# Binding an acidic surface of mannose-6-phosphate isomerase

The binder covers a surface of bacterial mannose-6-phosphate isomerase made of β-strands and adjoining loops. Aspartates and glutamates are plentiful here, mixed with nonpolar side chains and a few basic ones.

Target sequence: MNTPENVRPWGRYDVLEEMPTHQVKRITVSPGGRLSYQRHKRREEFWVIISGQARLTLDDVESDHGPGEVLIVPFEAKHRVACIGDETLVFIEVQRGDYFGEDDIERFSDDYGREGTTTPHGE

The starting design is a helical minibinder of 79 residues: MEYYLERMKNLLKELIELKKQGASAEEALKVYNEFEEVRAEALRLGEEGKVVIDREAESELRALAQAAKEVLRRILAAQ

The two are predicted to dock like this:
Amino acid sequence: MNTPENVRPWGRYDVLEEMPTHQVKRITVSPGGRLSYQRHKRREEFWVIISGQARLTLDDVESDHGPGEVLIVPFEAKHRVACIGDETLVFIEVQRGDYFGEDDIERFSDDYGREGTTTPHGE
Amino acid sequence: MEYYLERMKNLLKELIELKKQGASAEEALKVYNEFEEVRAEALRLGEEGKVVIDREAESELRALAQAAKEVLRRILAAQ
């Protein structure tokens, strides 16, 4: 079932596990979609690319990644992922930390008009 | 600690550029080995108590190491 909270212009996310120490999400990004350029200070993220091709921008440095690759987004790092190519990008995201609230997210640019906000749940 | 992280970031950028250019494994390994030497030095100084490695620095060291490893893997696979 699609809900407004889980569906984003770039795709969708599905929460697979939610615990005080971590959250696990499956992130699905449509061809041509990309998430906002953002930072958060109370969590780090570990990504496993399942399918598709990803362009990661991490602290303003771009690199491209494909299935089977493992990526780490450290605390405080500015980051954004984009789906490149024709195949839908799917990755598993483990968020590890002590706080996962929306007000820990700082957005620097957003294709969908959300720069400078601390919301929403869109990654 | 910032000095070592900045050195590692610059070496990672160099490795990414080598990937874009289709560089040889030899060129890539030279840069990667320097990256690993800088990382090892930072970790040694942390163990000796000469630099502070807090949670944020630990996270960043891990992220840089993983990124460099993945970029190198791609370069070597393309040979």
């Amino acid at each position: 079932m699609n809900t407004p909270e889980n569906v984003r212009p770039w795709g969708r996310y599905d929460v697979l596990e939610e615990m005080p120490t971590h959250q696990v999400k499956r992130i699905t990004v449509s061809p041509g979609g990309r998430l906002s350029y953002q930072r958060h200070k109370r969590r780090e993220e570990f990504w496993v690319i399942i399918s598709g091709q990803a362009r990661l921008t991490l602290d303003d440095v771009e690199s491209d990644h494909g299935p089977g690759e493992v990526l780490i987004v450290p605390f405080e790092a500015k980051h954004r992922v984009a789906c490149i190519g024709d195949e839908t990008l799917v990755f598993i995201e483990v968020q590890r930390g002590d706080y996962f609230g929306e007000d820990d997210i700082e957005r620097f640019s957003d294709d969908y008009g959300r720069e400078g906000t601390t919301t929403p749940h869109g990654e | 600690m910032e000095y070592y992280l900045e050195r590692m970031k610059n070496l990672l950028k160099e490795l990414i550029e080598l990937k874009k250019q289709g560089a040889s494994a030899e060129e890539a390994l030279k840069v990667y080995n320097e990256f690993e030497e800088v990382r090892a030095e930072a970790l040694r100084l942390g163990e000796e108590g000469k630099v502070v490695i807090d949670r944020e620095a630990e996270s960043e060291l891990r992220a840089l190491a993983q990124a460099a490893k993945e970029v190198l893997r791609r370069i070597l696979a393309a040979q």

Structures and outcomes alike are computed, so each verdict comes from a predicted interface and none from an experiment. Every variant makes its swaps in the best design so far and is ranked against it. At first this is the starting design, which has no reliable predicted placement on the target.

## Variant 1

E60→L and E70→R, both in binder helix 3, rank worse. One acid becomes nonpolar and the other positive, but neither design docks convincingly, so contacts cannot explain the result.

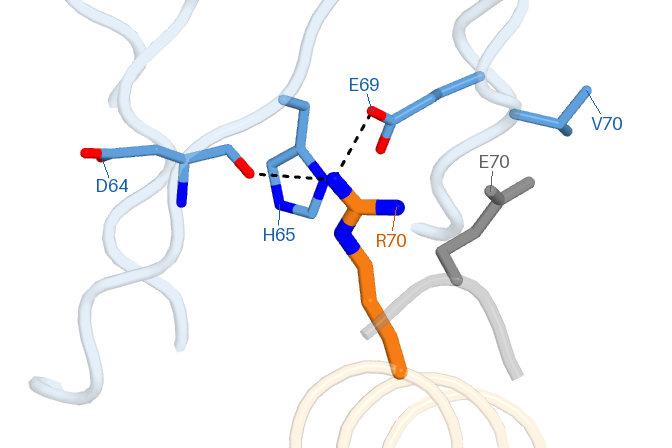
Binder E70→R (old side chain gray, new orange) with target D64, H65, E69 and V70 (blue). Dashes in these pictures mark polar contacts in a single prediction; the text counts only contacts that most of the models share.

## Variant 2

The helix 3 pair S59→D and R74→G is computed to be unfavorable, and the placement stays uncertain. Extra negative charge may suit an acidic surface poorly, and glycine tends to destabilize helices.

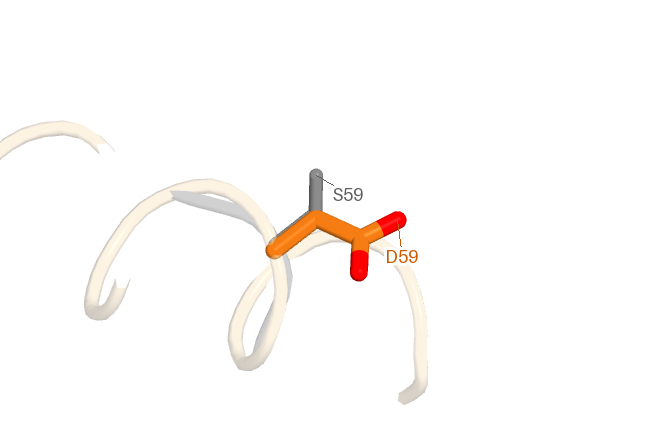
Binder S59→D, with no target residue near enough to draw.

## Variant 3

Combining K13→Y in helix 1 with E70→H in helix 3 ranks worse. Rings replace two charged side chains, with no dependable pose to show why this hurts.

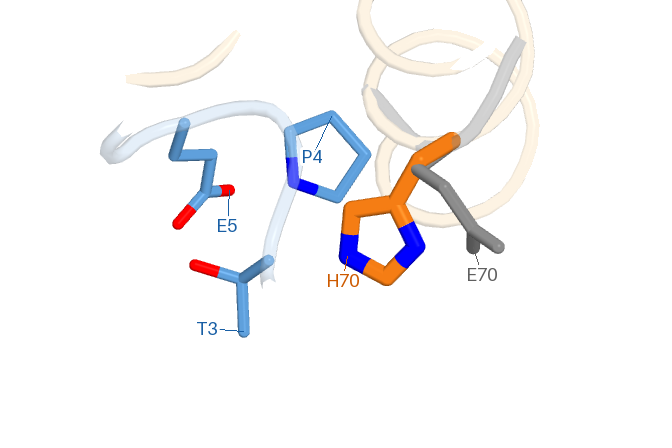
Binder E70→H with target T3, P4 and E5.

## Variant 4

R55→E and R74→E are together predicted to be damaging. Both reverse a positive charge on helix 3. Repulsion from the acidic target is plausible, although the binder's position remains unresolved.

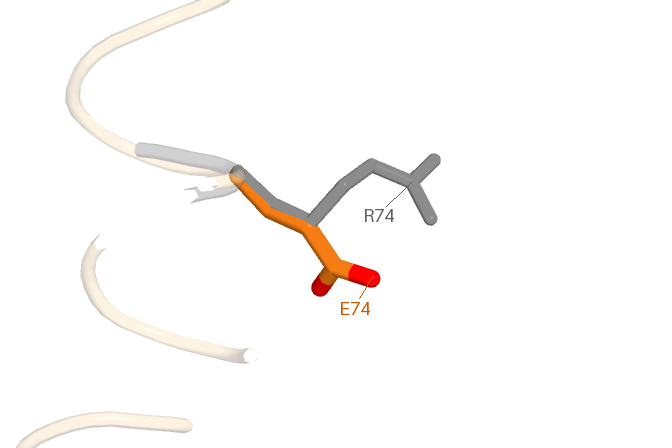
Binder R74→E, with no target residue within drawing distance.

## Variant 5

E70→N ranks better and is carried forward. The binder now takes a definite pose, in which N70 hydrogen-bonds to the backbone of target V70, a strand residue. A neutral amide can both donate and accept hydrogen bonds, which probably suits this backbone better than a carboxylate does, especially beside target E69.

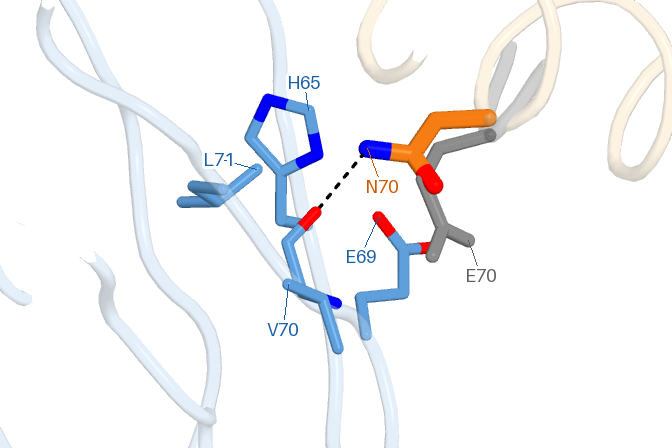
Binder E70→N with target H65, E69, V70 and L71.

## Variant 6

R55→D is computed to be strongly unfavorable. The arginine rests against target F75, whereas the aspartate variant has no reliable pose. A short acid probably cannot replace a long cation's contact with that ring.

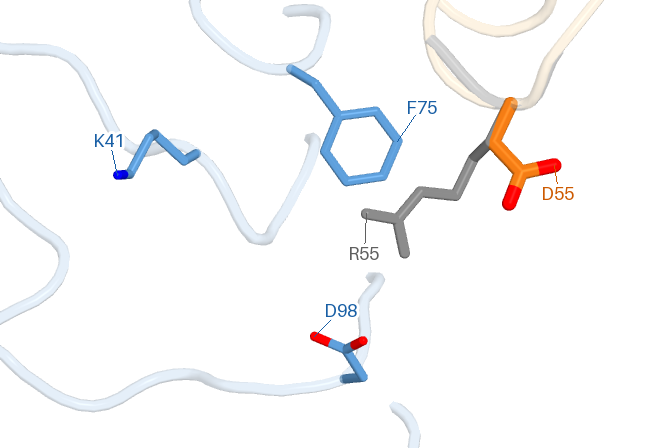
Binder R55→D, overlaid on the earlier pose, with target K41, F75 and D98.

## Variant 7

E60→I with R74→N is predicted to be tolerated, ranking about the same, and is not kept. Binder E60 grazes target P74, while I60 grazes target D59. Binder R74 hydrogen-bonds to the backbone of target D64 and forms a salt bridge with target E69; N74 instead hydrogen-bonds to target E69 and the V70 backbone. The pose also differs, so this looks like an alternative fit of similar quality.

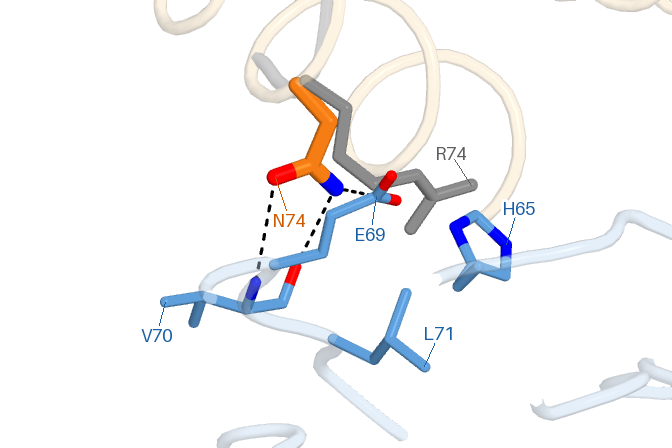
Binder R74→N in the new pose, with target H65, E69, V70 and L71.

## Variant 8

Together, S59→H and E60→W rank far worse. Binder S59 nestles against target P74 and F75, hydrogen-bonding to target E44 and the F75 backbone, while binder E60 makes little contact. After the swaps, the placement becomes uncertain. Histidine may crowd the serine's niche, but tryptophan could share the blame.

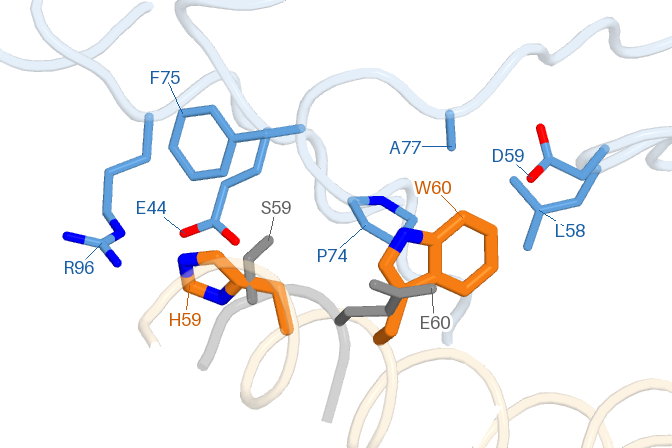
Binder S59→H and E60→W with target residues including E44, D59, P74 and F75.

## Variant 9

R55→H is predicted to be severely damaging. The arginine lying on target F75 is gone, and the binder no longer docks convincingly. Histidine is shorter and mostly neutral, suggesting that this position needs reach, positive charge or both.

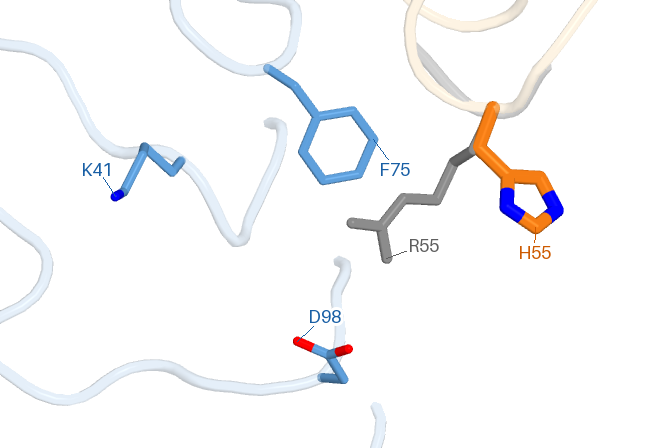
Binder R55→H, overlaid on the earlier pose, with target K41, F75 and D98.

## Variant 10

A63→W, in helix 3, leaves the ranking essentially unchanged and is not kept. Alanine sits against target I72 and P74. Tryptophan retains both and also reaches target L58 and V61. Elsewhere, binder K13 meets target V61 and binder R74 meets target H65. There is apparently room for a large ring, but the extra contact brings no predicted benefit.

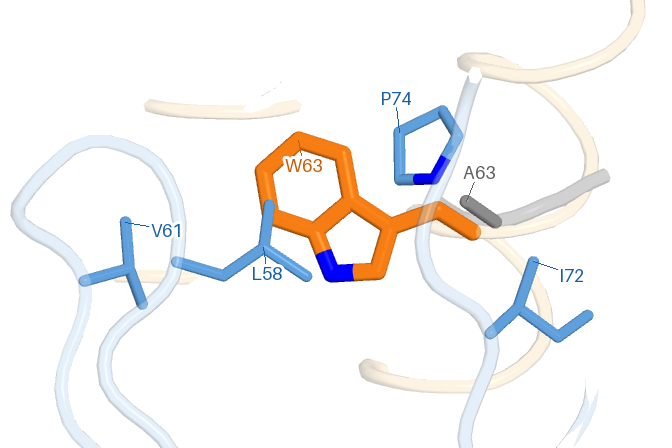
Binder A63→W with target L58, V61, I72 and P74.

## Variant 11

Q66→F, also in helix 3, ranks far worse. Glutamine lies across target V70 and I72, and with phenylalanine no clear pose emerges. Although these partners are nonpolar, a rigid ring may fit them less well than a slim, flexible chain.

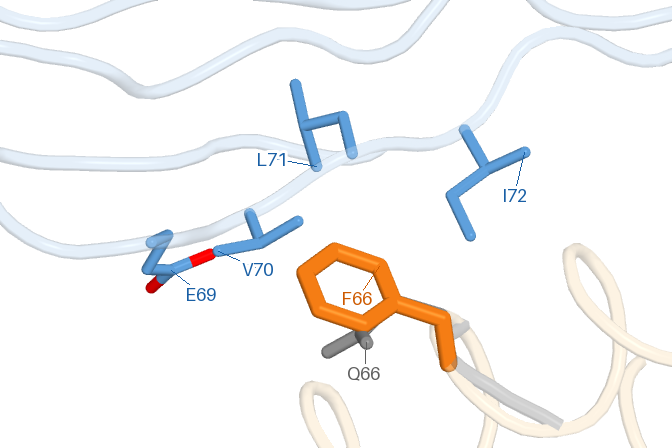
Binder Q66→F, overlaid on the earlier pose, with target E69, V70, L71 and I72.

## Variant 12

E56→R and E60→Y, on helix 3, are jointly predicted to be highly advantageous, and both are carried forward. Binder E56 puts a negative charge near target E76, whereas R56 packs against that residue and forms a salt bridge. Where binder E60 only brushes target P74, Y60 lies against target D59, P74 and A77 and hydrogen-bonds to D59.

Helix 1 gains contacts too: binder K9 forms a salt bridge with target D59, while binder L12 and K13 meet target V61 and D60, respectively. Binder S59 loses its hydrogen bond to target E44. Better charge matching and fuller packing probably outweigh that loss, though neither swap can be credited alone.

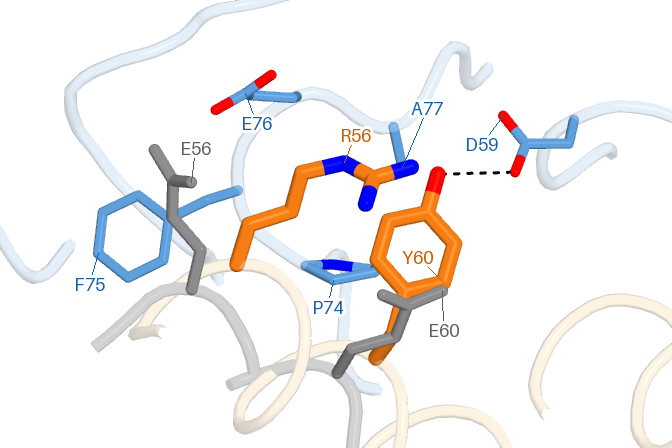
Binder E56→R and E60→Y with target D59, P74, F75, E76 and A77.

## Variant 13

Pairing I16→Y in helix 1 with R55→M is computed to be very unfavorable. Binder I16 skims target V61, E62 and S63, and Y16 settles against S63. In the best design so far, binder R55 touches target F75, hydrogen-bonds to the target K41 backbone and forms a salt bridge with target D98. Methionine keeps only the F75 contact.

Binder K13 also loses its salt bridge to target D60, although binder S59 and N70 gain contacts with target E44 and E69. The lost charge pairs are a plausible cause, but the two swaps cannot be separated.

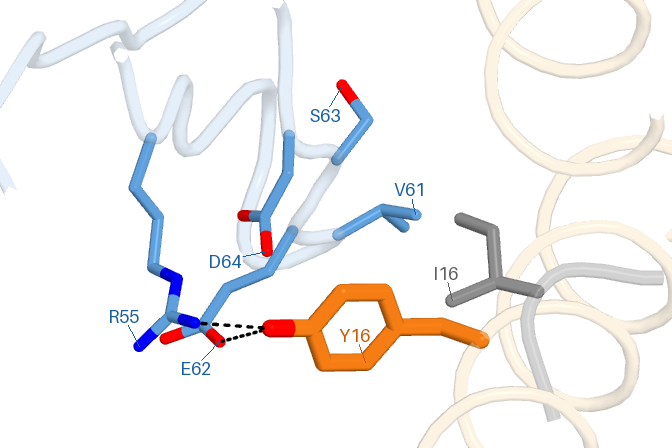
Binder I16→Y with the target's own R55, V61, E62, S63 and D64.

## Variant 14

R55→K with N70→F ranks about level, and neither swap is kept. Lysine leaves the arginine's partners for target R96. Phenylalanine gives up the bond to the target V70 backbone and lies against target R26, I50 and V90. Because the binder sits differently, the tie does not show that either swap suits the previous pose.

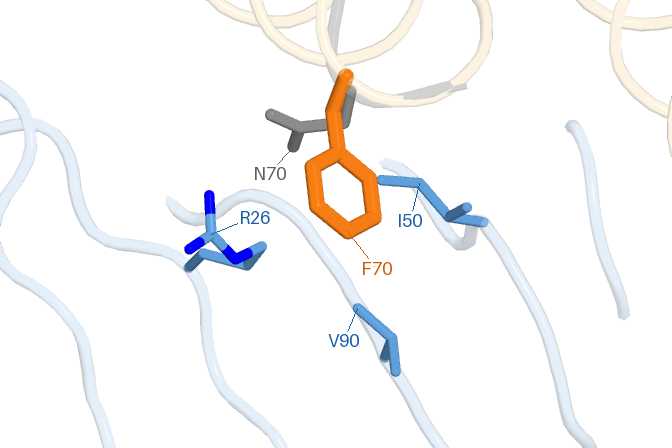
Binder N70→F in the new pose, with target R26, I50 and V90.

## Variant 15

With N70→S, the design ranks far worse. Serine hydrogen-bonds to target E69 instead of the V70 backbone, which binder Q66 takes over. Binder K9 and K13 lose their salt bridges to target D59 and D60. The shorter side chain may shift the binder enough to loosen helix 1's hold.

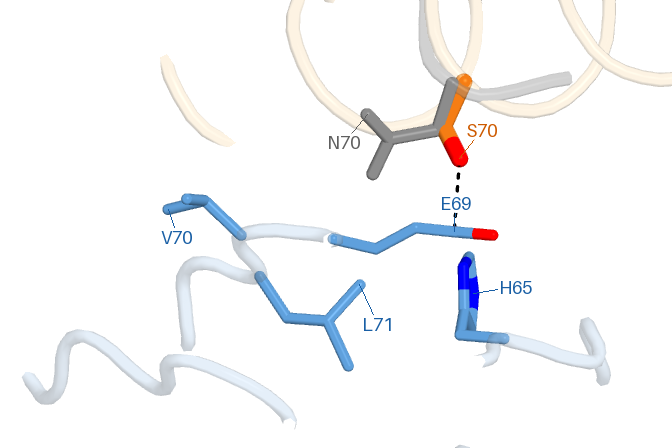
Binder N70→S with target H65, E69, V70 and L71.

## Variant 16

R55→Y is computed to be unfavorable. Tyrosine preserves the packing against target F75 but loses the bonds to target K41 and D98. Binder S59, N70 and R74 gain contacts with target E44, E69 and Q53, respectively, while binder K9, S59 and Y60 each lose an interaction, with target D59, F75 and A77. Covering target F75 appears insufficient without arginine's polar interactions.

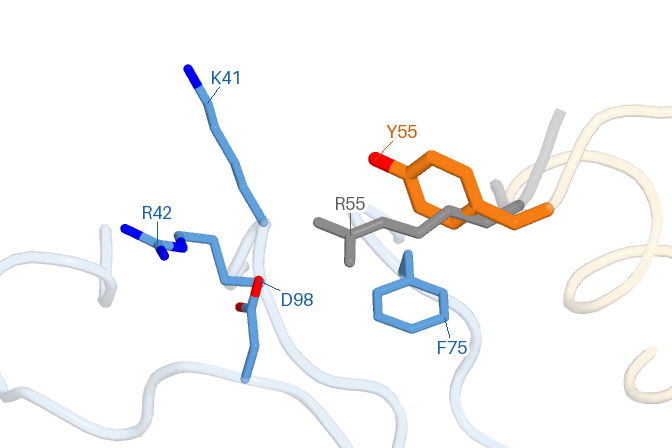
Binder R55→Y with target K41, R42, F75 and D98.

## Variant 17

K9→G and A63→P together are predicted to be highly damaging. The lysine pairs with target D59 and the alanine touches target I72 and P74; without them, the pose is undetermined. Glycine removes a salt bridge, and proline, which lacks a backbone NH, may distort helix 3. Either could be responsible.

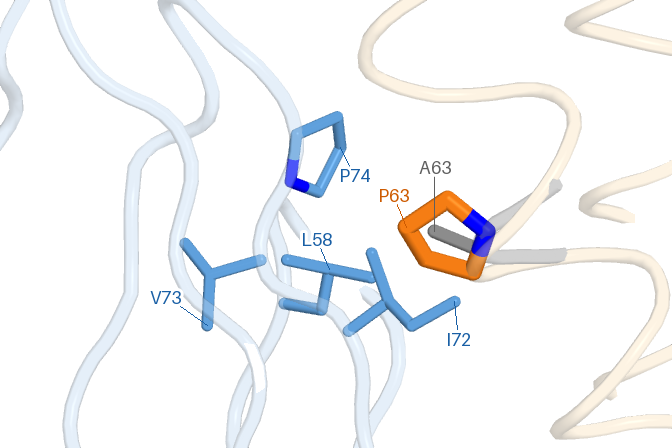
Binder A63→P, overlaid on the earlier pose, with target L58, I72, V73 and P74.

## Variant 18

R7→E in helix 1 with R74→Q in helix 3 ranks better, and both swaps are kept. Binder position 7 makes no lasting target contact before or after. Binder R74 rests on target H65 and forms a salt bridge with target E69, whereas Q74 hydrogen-bonds to target E69 and the D64 backbone. Binder S59 also regains its bond to target E44. The amide may fit these strands more neatly, but an indirect effect of position 7 cannot be excluded.

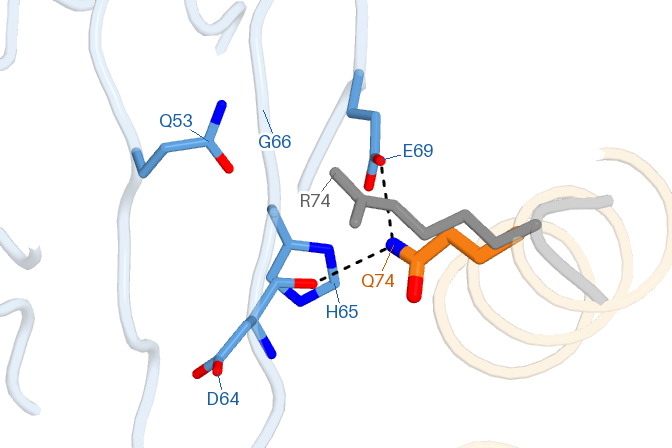
Binder R74→Q with target Q53, D64, H65, G66 and E69.

## What this target wants from a binder

The best design overall is variant 18, which ranks far better than the start and has a confidently predicted interface. It carries R7→E, E56→R, E60→Y, E70→N and R74→Q.

Final sequence: MEYYLEEMKNLLKELIELKKQGASAEEALKVYNEFEEVRAEALRLGEEGKVVIDRRAESYLRALAQAAKNVLRQILAAQ

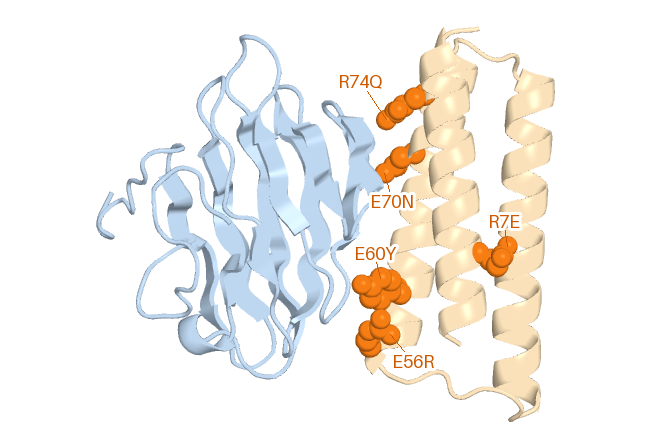
The final complex, with the target pale blue, the binder pale orange and side chains that differ from the start as orange spheres.

Helix 3 carries most of the modelled interface, supported by helix 1. The predictions favor long, positive side chains facing the target's acids: binder K9, K13, R55 and R62 form salt bridges with target D59, D60, D98 and E44, respectively, and binder R56 lies against target E76. The evidence is strongest for binder R55, where every single swap tried ranks worse.

Around target I72, P74 and F75, the favored binder has a small polar S59, an aromatic Y60 that also hydrogen-bonds, and a flexible Q66. Alanine suffices at position 63, although tryptophan is tolerated. Along the strands, the predictions favor amides that reach the target backbone, clearly at binder N70 and more tentatively at Q74. Binder L12 and I16 add packing against target V61 and S63.

In this pose, the predictions argue against removing the binder's positive charge at 55, placing phenylalanine at 66 or shortening 70 to serine. On the weaker evidence of paired swaps, they also discourage an acid at 56, a bulky or acidic residue at 59, and glycine or proline within the contacting helices.